# Nanobody edits against an archaeal AsnC/Lrp ligand binding domain protein

The target is the transcription regulator AsnC/Lrp ligand binding domain-containing protein from Archaea.

Target sequence: MLFQICDTMNRVYVLVNVKRGTVKDVLKEISRLKGVSEVSIVSGRYDMFAKIEGESLPVITDTIINRIHKIVGVERTETLIALDLDITGEEGPAVRAF

Starting nanobody, numbered sequentially along the chain: QVQLQESGGGLVQPGGSLRLSCAASGSIESIDAVGWYRQPPGKQREWVATINSNGFKVYADSVKGRFAISRDNAKNTVYLQMNDLKPEDTAVYYCNAEDDGEDSWGQGTQVTVSS

The two are predicted to dock like this:
């Protein structure tokens, strides 16, 4: 059995509230950011949903604090860090330890 | 700072197609975002499309479904496939690269949609 190497892709979801009339501008600016793999306008308590992926949680946190929070029109964010269950999909027999 | 050069502009009839190319002087693989803007005659420059380092693509409403952005990291080139062109698509098209908050711009390529 191989030891897992902790080199996984972190997934972070950011819920975003924006100033009225800025939704399209904020969507454009978030879409330009490194690590962003989805931006959607949503209904409910928040205006926008963004998915950010990366190998480094500190780098993702830096993007939120130093880029997303500084976008003109962004008023509030809530950050959700995806937690992976350790249910390893069985790899093919070729991954067995030698 | 990366240098950008656009090509592929020209005169096309309404309903026609063009593919714009944007060649970069260096690697675009790690650049935060590359995209296209356009400046119609007598108007402000407007955003068209963006592709970020993850391959996430976003389009302005006015071009969605007609334009497709793509990139080829091996060639350090970004493309804009423009289909079903309309007279209102007439503009100078500029390539843009944004890396760590700094923008680089090309010189622009003219696209004219006219009979």

All structures and binding effects described here come from computation, not experiment.

## Round 1: D100N

The edit removes the charge from the binder's CDR3 residue Asp100, which only grazes target Arg67. The variant is expected to bind about as well as the starting design, which remains the incumbent. Asn100 grazes Arg67 too, and binder Val58 loses its contact with target Leu27. The charge at 100 probably contributes little.

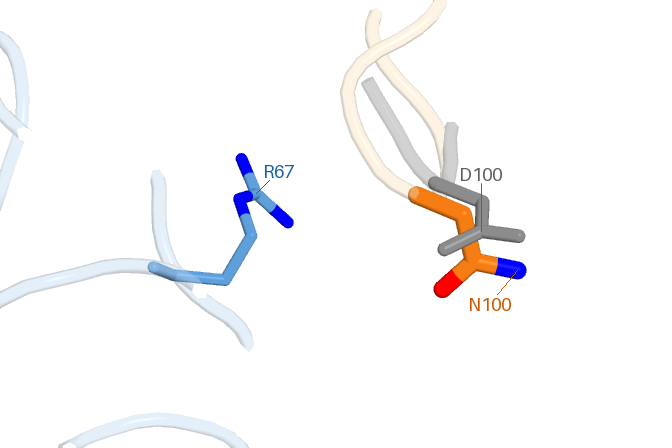
D100N beside target Arg67, with the old side chain in gray, the new one in orange and the target in blue. Here and below, any dashes link polar atoms that lie close in one sampled model; a bond that most other predictions lack is treated as absent in the text.

## Round 2: A33R

Arginine replaces Ala33 of CDR1, whose methyl group rests against target Arg32. A much weaker binder is expected, and the edit is dropped. The variant cannot be placed reliably on the target. A long, positive side chain plausibly both crowds and repels Arg32.

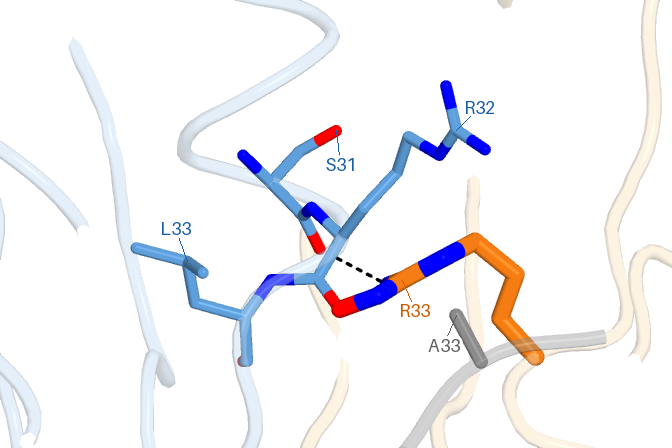
A33R with target Ser31, Arg32 and Leu33.

## Round 3: F56Y and E98D

Phe56 in CDR2 lies across target Ser31 and Val36 through Val39, while Glu98 in CDR3 touches target Arg32 and forms a salt bridge with Arg67. With tyrosine and aspartate in their places, the design is expected to be a stronger binder and becomes the incumbent.

Tyr56 keeps the ring's contacts and adds a hydrogen bond to the Val39 backbone. The shorter Asp98 forms salt bridges with both arginines. Either edit could account for the gain.

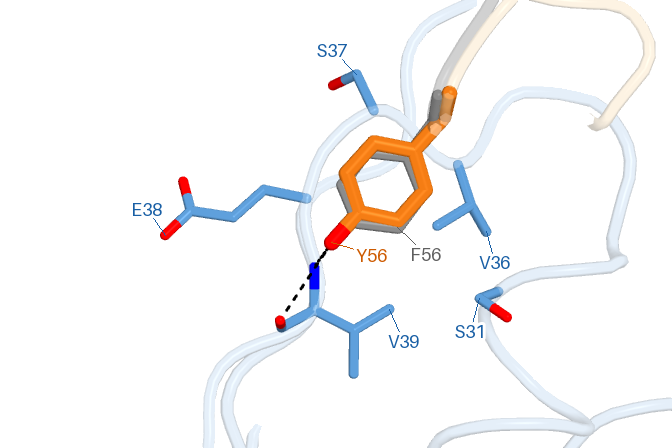
F56Y against target Ser31 and Val36 through Val39.

## Round 4: Y56D and G101I

Aspartate replaces binder Tyr56, which covers the target strand around Glu38, and isoleucine replaces CDR3 Gly101, at the fringe of target Arg67. The pair is expected to make a far weaker binder, so the incumbent stays. No dependable pose emerges. Trading a broad ring for an acid near Glu38 is a likely cost, though the loop may also need glycine's flexibility.

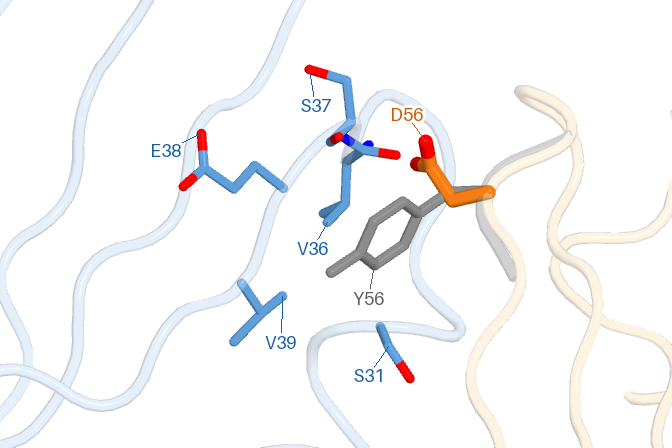
Y56D laid onto the earlier design's pose, with target Ser31 and Val36 through Val39.

## Round 5: N52S and N54I

Two CDR2 asparagines become serine and isoleucine. Both hydrogen-bond to the target backbone, Asn52 at Ser31, Leu33 and Val36, and Asn54 at Gly35 and Val36. Expected to be a much weaker binder, the variant is set aside. Its placement is uncertain, but serine may be too short to replace the amide, and isoleucine's side chain cannot form hydrogen bonds.

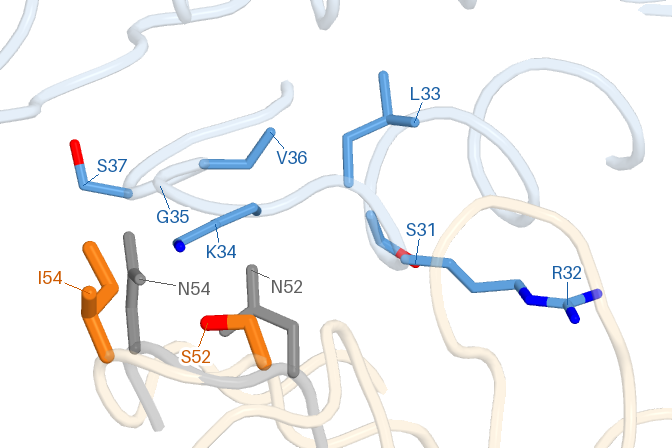
N52S and N54I along target Ser31 through Ser37.

## Round 6: N54H and D98Q

Histidine replaces binder Asn54, which holds the backbone of target Gly35 and Val36. Glutamine replaces binder Asp98, the partner of target Arg32 and Arg67. The result is expected to be a weaker binder and is not kept.

His54 touches target Gly35 and Ser37 and hydrogen-bonds to Glu53, but gives up the backbone bonds. Gln98 hydrogen-bonds to Arg32 and has no salt bridges. The new contacts apparently fail to repay those lost.

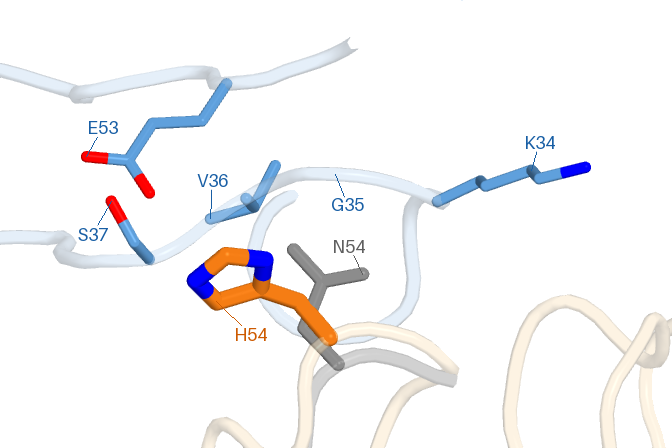
N54H with target Lys34 through Ser37 and Glu53.

## Round 7: V34M and Y56F

Val34 in CDR1, which has no lasting target contact, becomes methionine, and binder Tyr56 loses the hydroxyl that bonds to target Val39. Expected binding is essentially unchanged, and the incumbent stands.

Met34 also stays off the target. Phe56 keeps the ring contacts without the hydrogen bond, and binder Asn54 loses its bond to target Val36. Unless Met34 compensates, the ring seems to matter more than the hydroxyl.

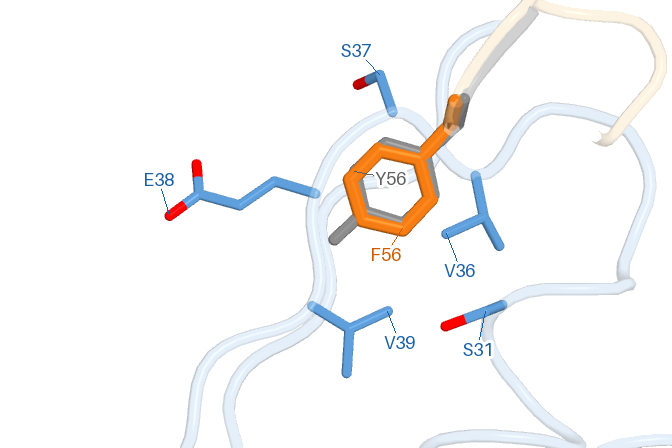
Y56F beside target Ser31 and Val36 through Val39.

## Round 8: Y56F and K57P

Binder Tyr56 again gives up the hydroxyl that reaches target Val39, while neighboring Lys57, with no regular partner on the target, becomes proline. This design is expected to be a far weaker binder and is discarded.

The contacts change as in round 7, so they do not explain the drop. The comparison points to proline, which restricts the backbone and removes its amide hydrogen, perhaps straining CDR2.

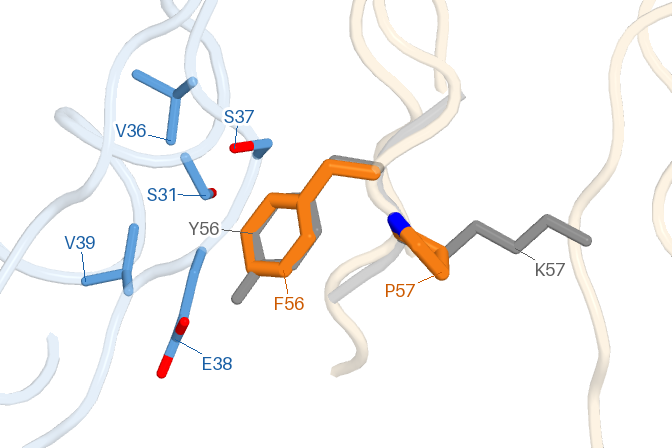
Y56F and K57P with target Ser31 and Val36 through Val39.

## Round 9: I31L and N96D

Leucine replaces CDR1 Ile31, which makes no consistent contact, and aspartate replaces CDR3 Asn96, which just brushes target Arg32. A stronger binder is expected, and both edits enter the incumbent.

Asp96 forms a salt bridge with Arg32, joining binder Asp98 and Asp103. Leu31 lightly touches target Lys34, and binder Asp32 gains a salt bridge to that lysine. Better charge pairing is a plausible cause, though neither edit is tested alone.

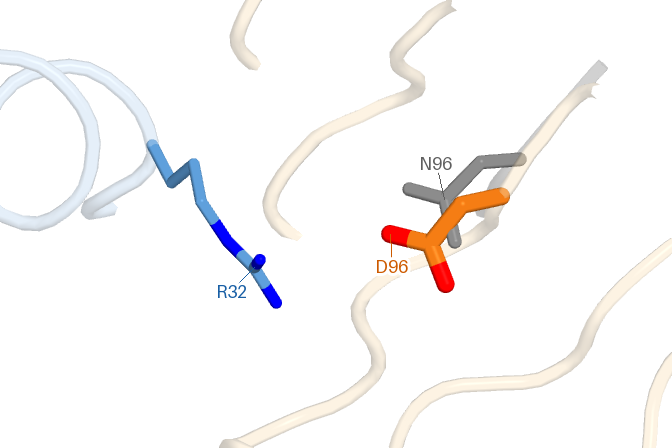
N96D beside target Arg32.

## Round 10: N52H and V58S

Binder Asn52, bonded to the backbone of target Ser31, Leu33 and Val36, becomes histidine. Binder Val58, which leans on Ser31, becomes serine. The variant is expected to be a much weaker binder and goes no further. No convincing complex is predicted. Histidine may not fit the amide's space, and serine offers less nonpolar surface than valine.

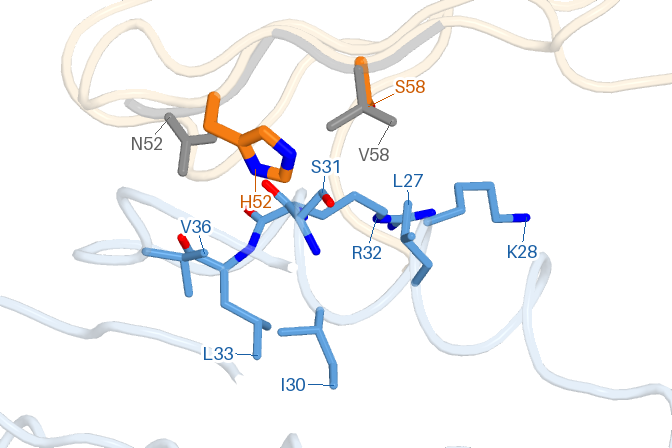
N52H and V58S laid onto the earlier design's pose, near target Leu27, Ser31, Arg32, Leu33 and Val36.

## Round 11: N52D

This edit keeps the shape of binder Asn52 but turns its amide, which bonds to the target backbone around Leu33, into a carboxylate. The design is expected to be a far weaker binder, leaving the incumbent in place. Its pose is unresolved. Aspartate's side chain cannot donate hydrogen bonds, so the result suggests that this position must supply a donor to backbone carbonyls.

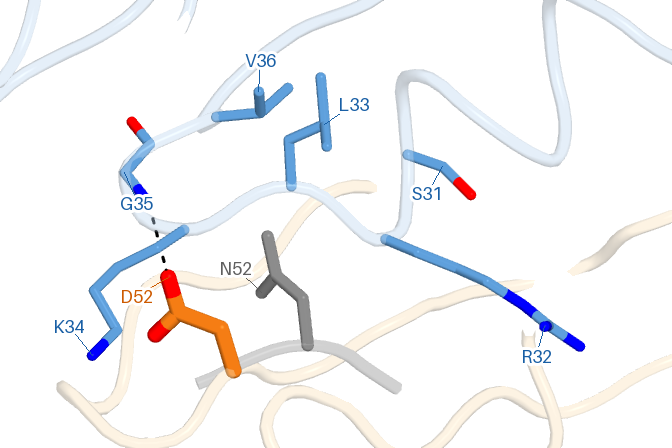
N52D with target Ser31 through Val36.

## Round 12: K57I

Isoleucine replaces CDR2 Lys57, which has no persistent contact with the target. Expected to be a stronger binder, this variant takes over as incumbent. Ile57 has no such contact either, so the interface offers no direct explanation. A beta-branched residue might steady the backbone between binder Tyr56 and Val58 where proline could not.

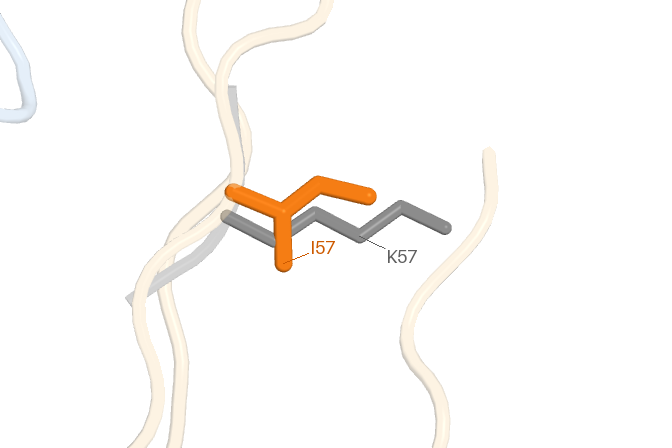
K57I, with no target residue close enough to be drawn.

## Round 13: N52F and D98Y

Aromatic rings replace binder Asn52, which grips the target backbone around Leu33, and binder Asp98, which pairs with target Arg32 and Arg67. A much weaker binder is expected, and neither edit is retained. The prediction settles on no clear arrangement. Lost hydrogen bonds, lost charge and added bulk could each contribute.

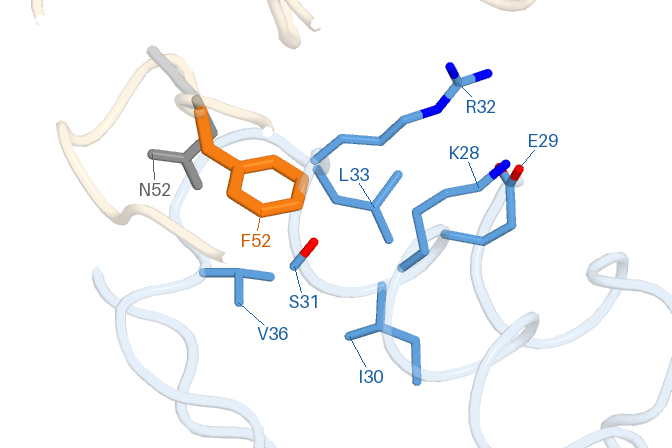
N52F laid onto the earlier design's pose, with target Lys28 through Leu33 and Val36.

## Round 14: D32P

Proline replaces the binder's Asp32, a CDR1 residue that forms salt bridges with target Lys34 and Arg67. The design is expected to be a stronger binder and is the new incumbent.

Pro32 makes no sustained target contact, so the contacts do not explain the gain. Proline may hold CDR1 in a useful shape, and surface salt bridges often contribute little once the cost of shedding water is paid.

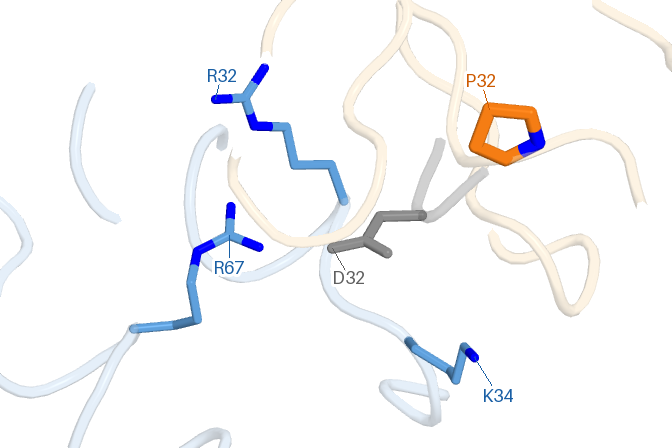
D32P with target Arg32, Lys34 and Arg67.

## Round 15: S53R and D103N

Ser53 in CDR2, in marginal contact with target Lys34, becomes arginine. Asp103 in CDR3, salt-bridged to target Arg32, becomes asparagine. Together they are expected to give a far weaker binder, and the incumbent holds. There is no trustworthy pose to inspect. Both edits make the binder more positive opposite a basic surface, and arginine may also crowd the target loop.

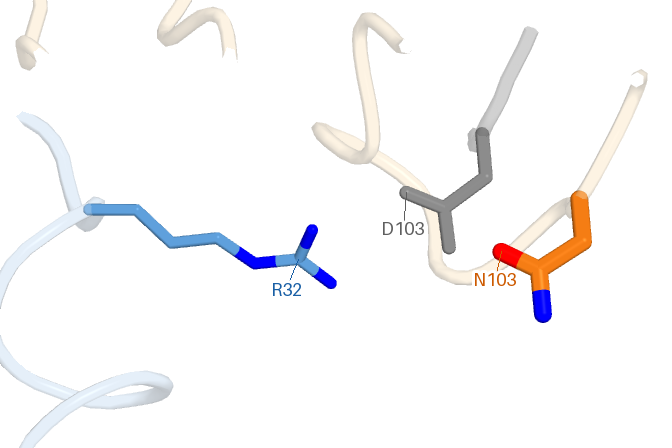
D103N laid onto the earlier design's pose, beside target Arg32.

## Round 16: A33T

Binder Ala33, nestled against target Arg32, grows into threonine. The variant is expected to be a much weaker binder and is rejected.

Thr33 still touches Arg32 and hydrogen-bonds to its backbone, and binder Tyr37 also gains a bond to that arginine. However, binder Asn52 loses its contact with Arg32 and its bond to target Ser31. Even modest bulk here seems to disturb interactions worth more than the new ones.

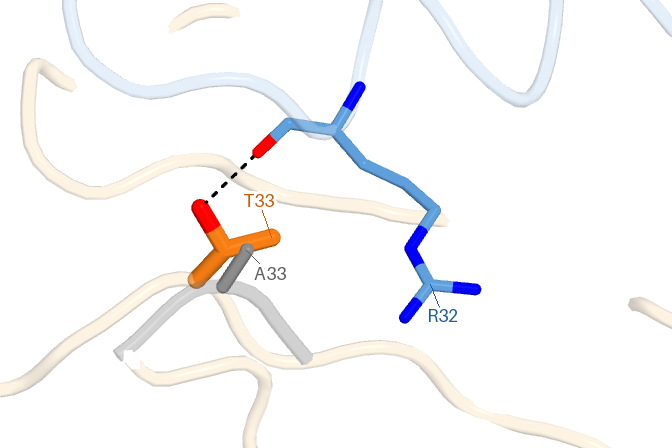
A33T against target Arg32.

## Round 17: D100E

The edit lengthens binder Asp100, on the edge of target Arg67, by one methylene. Neither a stronger nor a weaker binder is expected, so the incumbent keeps aspartate. Glu100 still only skims Arg67. As in round 1, the position appears peripheral.

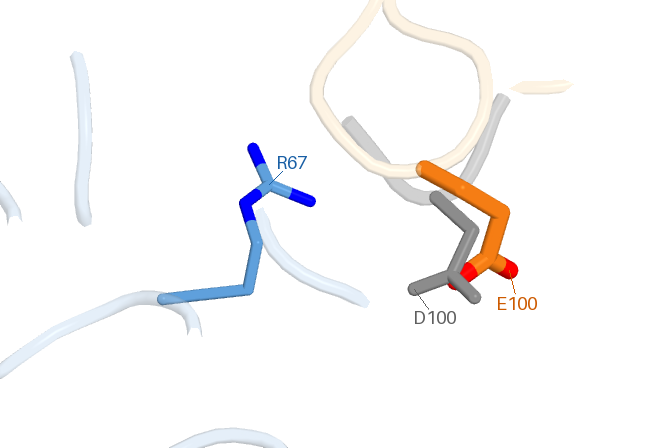
D100E near target Arg67.

## Round 18: D103M

Methionine replaces binder Asp103 and its salt bridge to target Arg32. The design is expected to be a comparable binder, and the incumbent is unchanged.

Met103 lies against Arg32, which may offset the lost charge while binder Asp96 and Asp98 still supply acids. This tolerance casts suspicion on S53R in round 15, although asparagine need not behave like methionine.

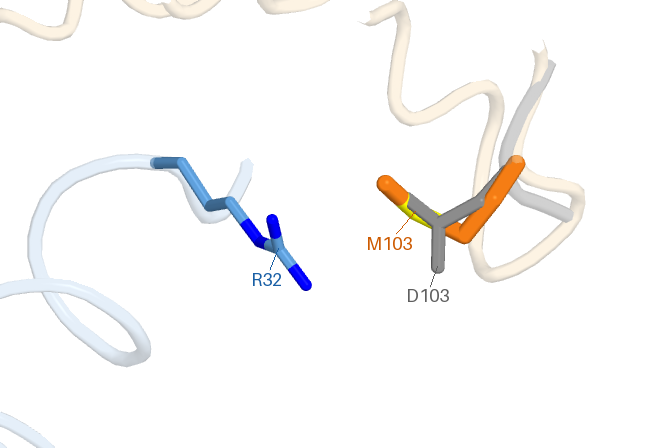
D103M beside target Arg32.

## The resulting design

The best design is the incumbent from round 14, carrying I31L, D32P, F56Y, K57I, N96D and E98D. It is expected to be a far stronger binder than the start, and its interface is predicted with confidence.

Final sequence: QVQLQESGGGLVQPGGSLRLSCAASGSIESLPAVGWYRQPPGKQREWVATINSNGYIVYADSVKGRFAISRDNAKNTVYLQMNDLKPEDTAVYYCDADDDGEDSWGQGTQVTVSS

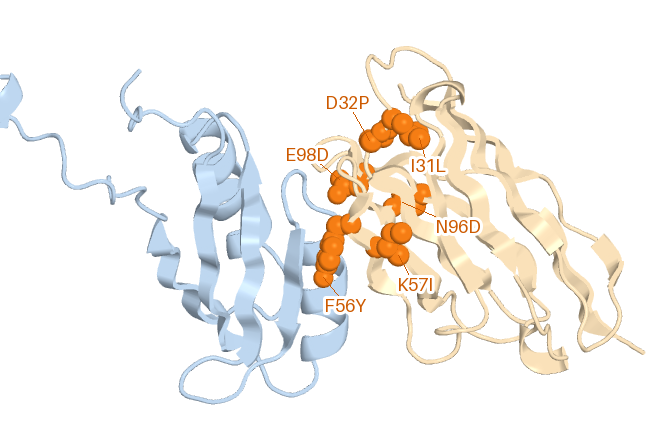
The whole final complex, with the target in pale blue, the binder in pale orange and side chains that differ from the start as orange spheres.

## What this target wants from a binder

The predictions favor acids around target Arg32: aspartates at binder positions 96 and 98, the latter also reaching target Arg67, although each arrived with another edit. Binder position 103 accepts aspartate or methionine. Position 33 does best as alanine, with both larger replacements predicted to bind much more weakly.

Along the target's loop and strand from Leu33 to Val39, the predictions favor neutral amides at binder positions 52 and 54 to bond with the backbone, and an aromatic ring at 56. The evidence is clearest for Asn52. Binder Val58 against target Ser31 extends the modelled interface, as do the unedited framework residues Tyr37 and Trp47 at target Lys28, and Asp61 at target Lys24.

Away from direct contact, the predictions favor proline at binder position 32 and isoleucine at 57, possibly for loop shape. They argue against proline at 57, bulk at 33, an acid at 52 and, less certainly, an acid at 56 or arginine at 53.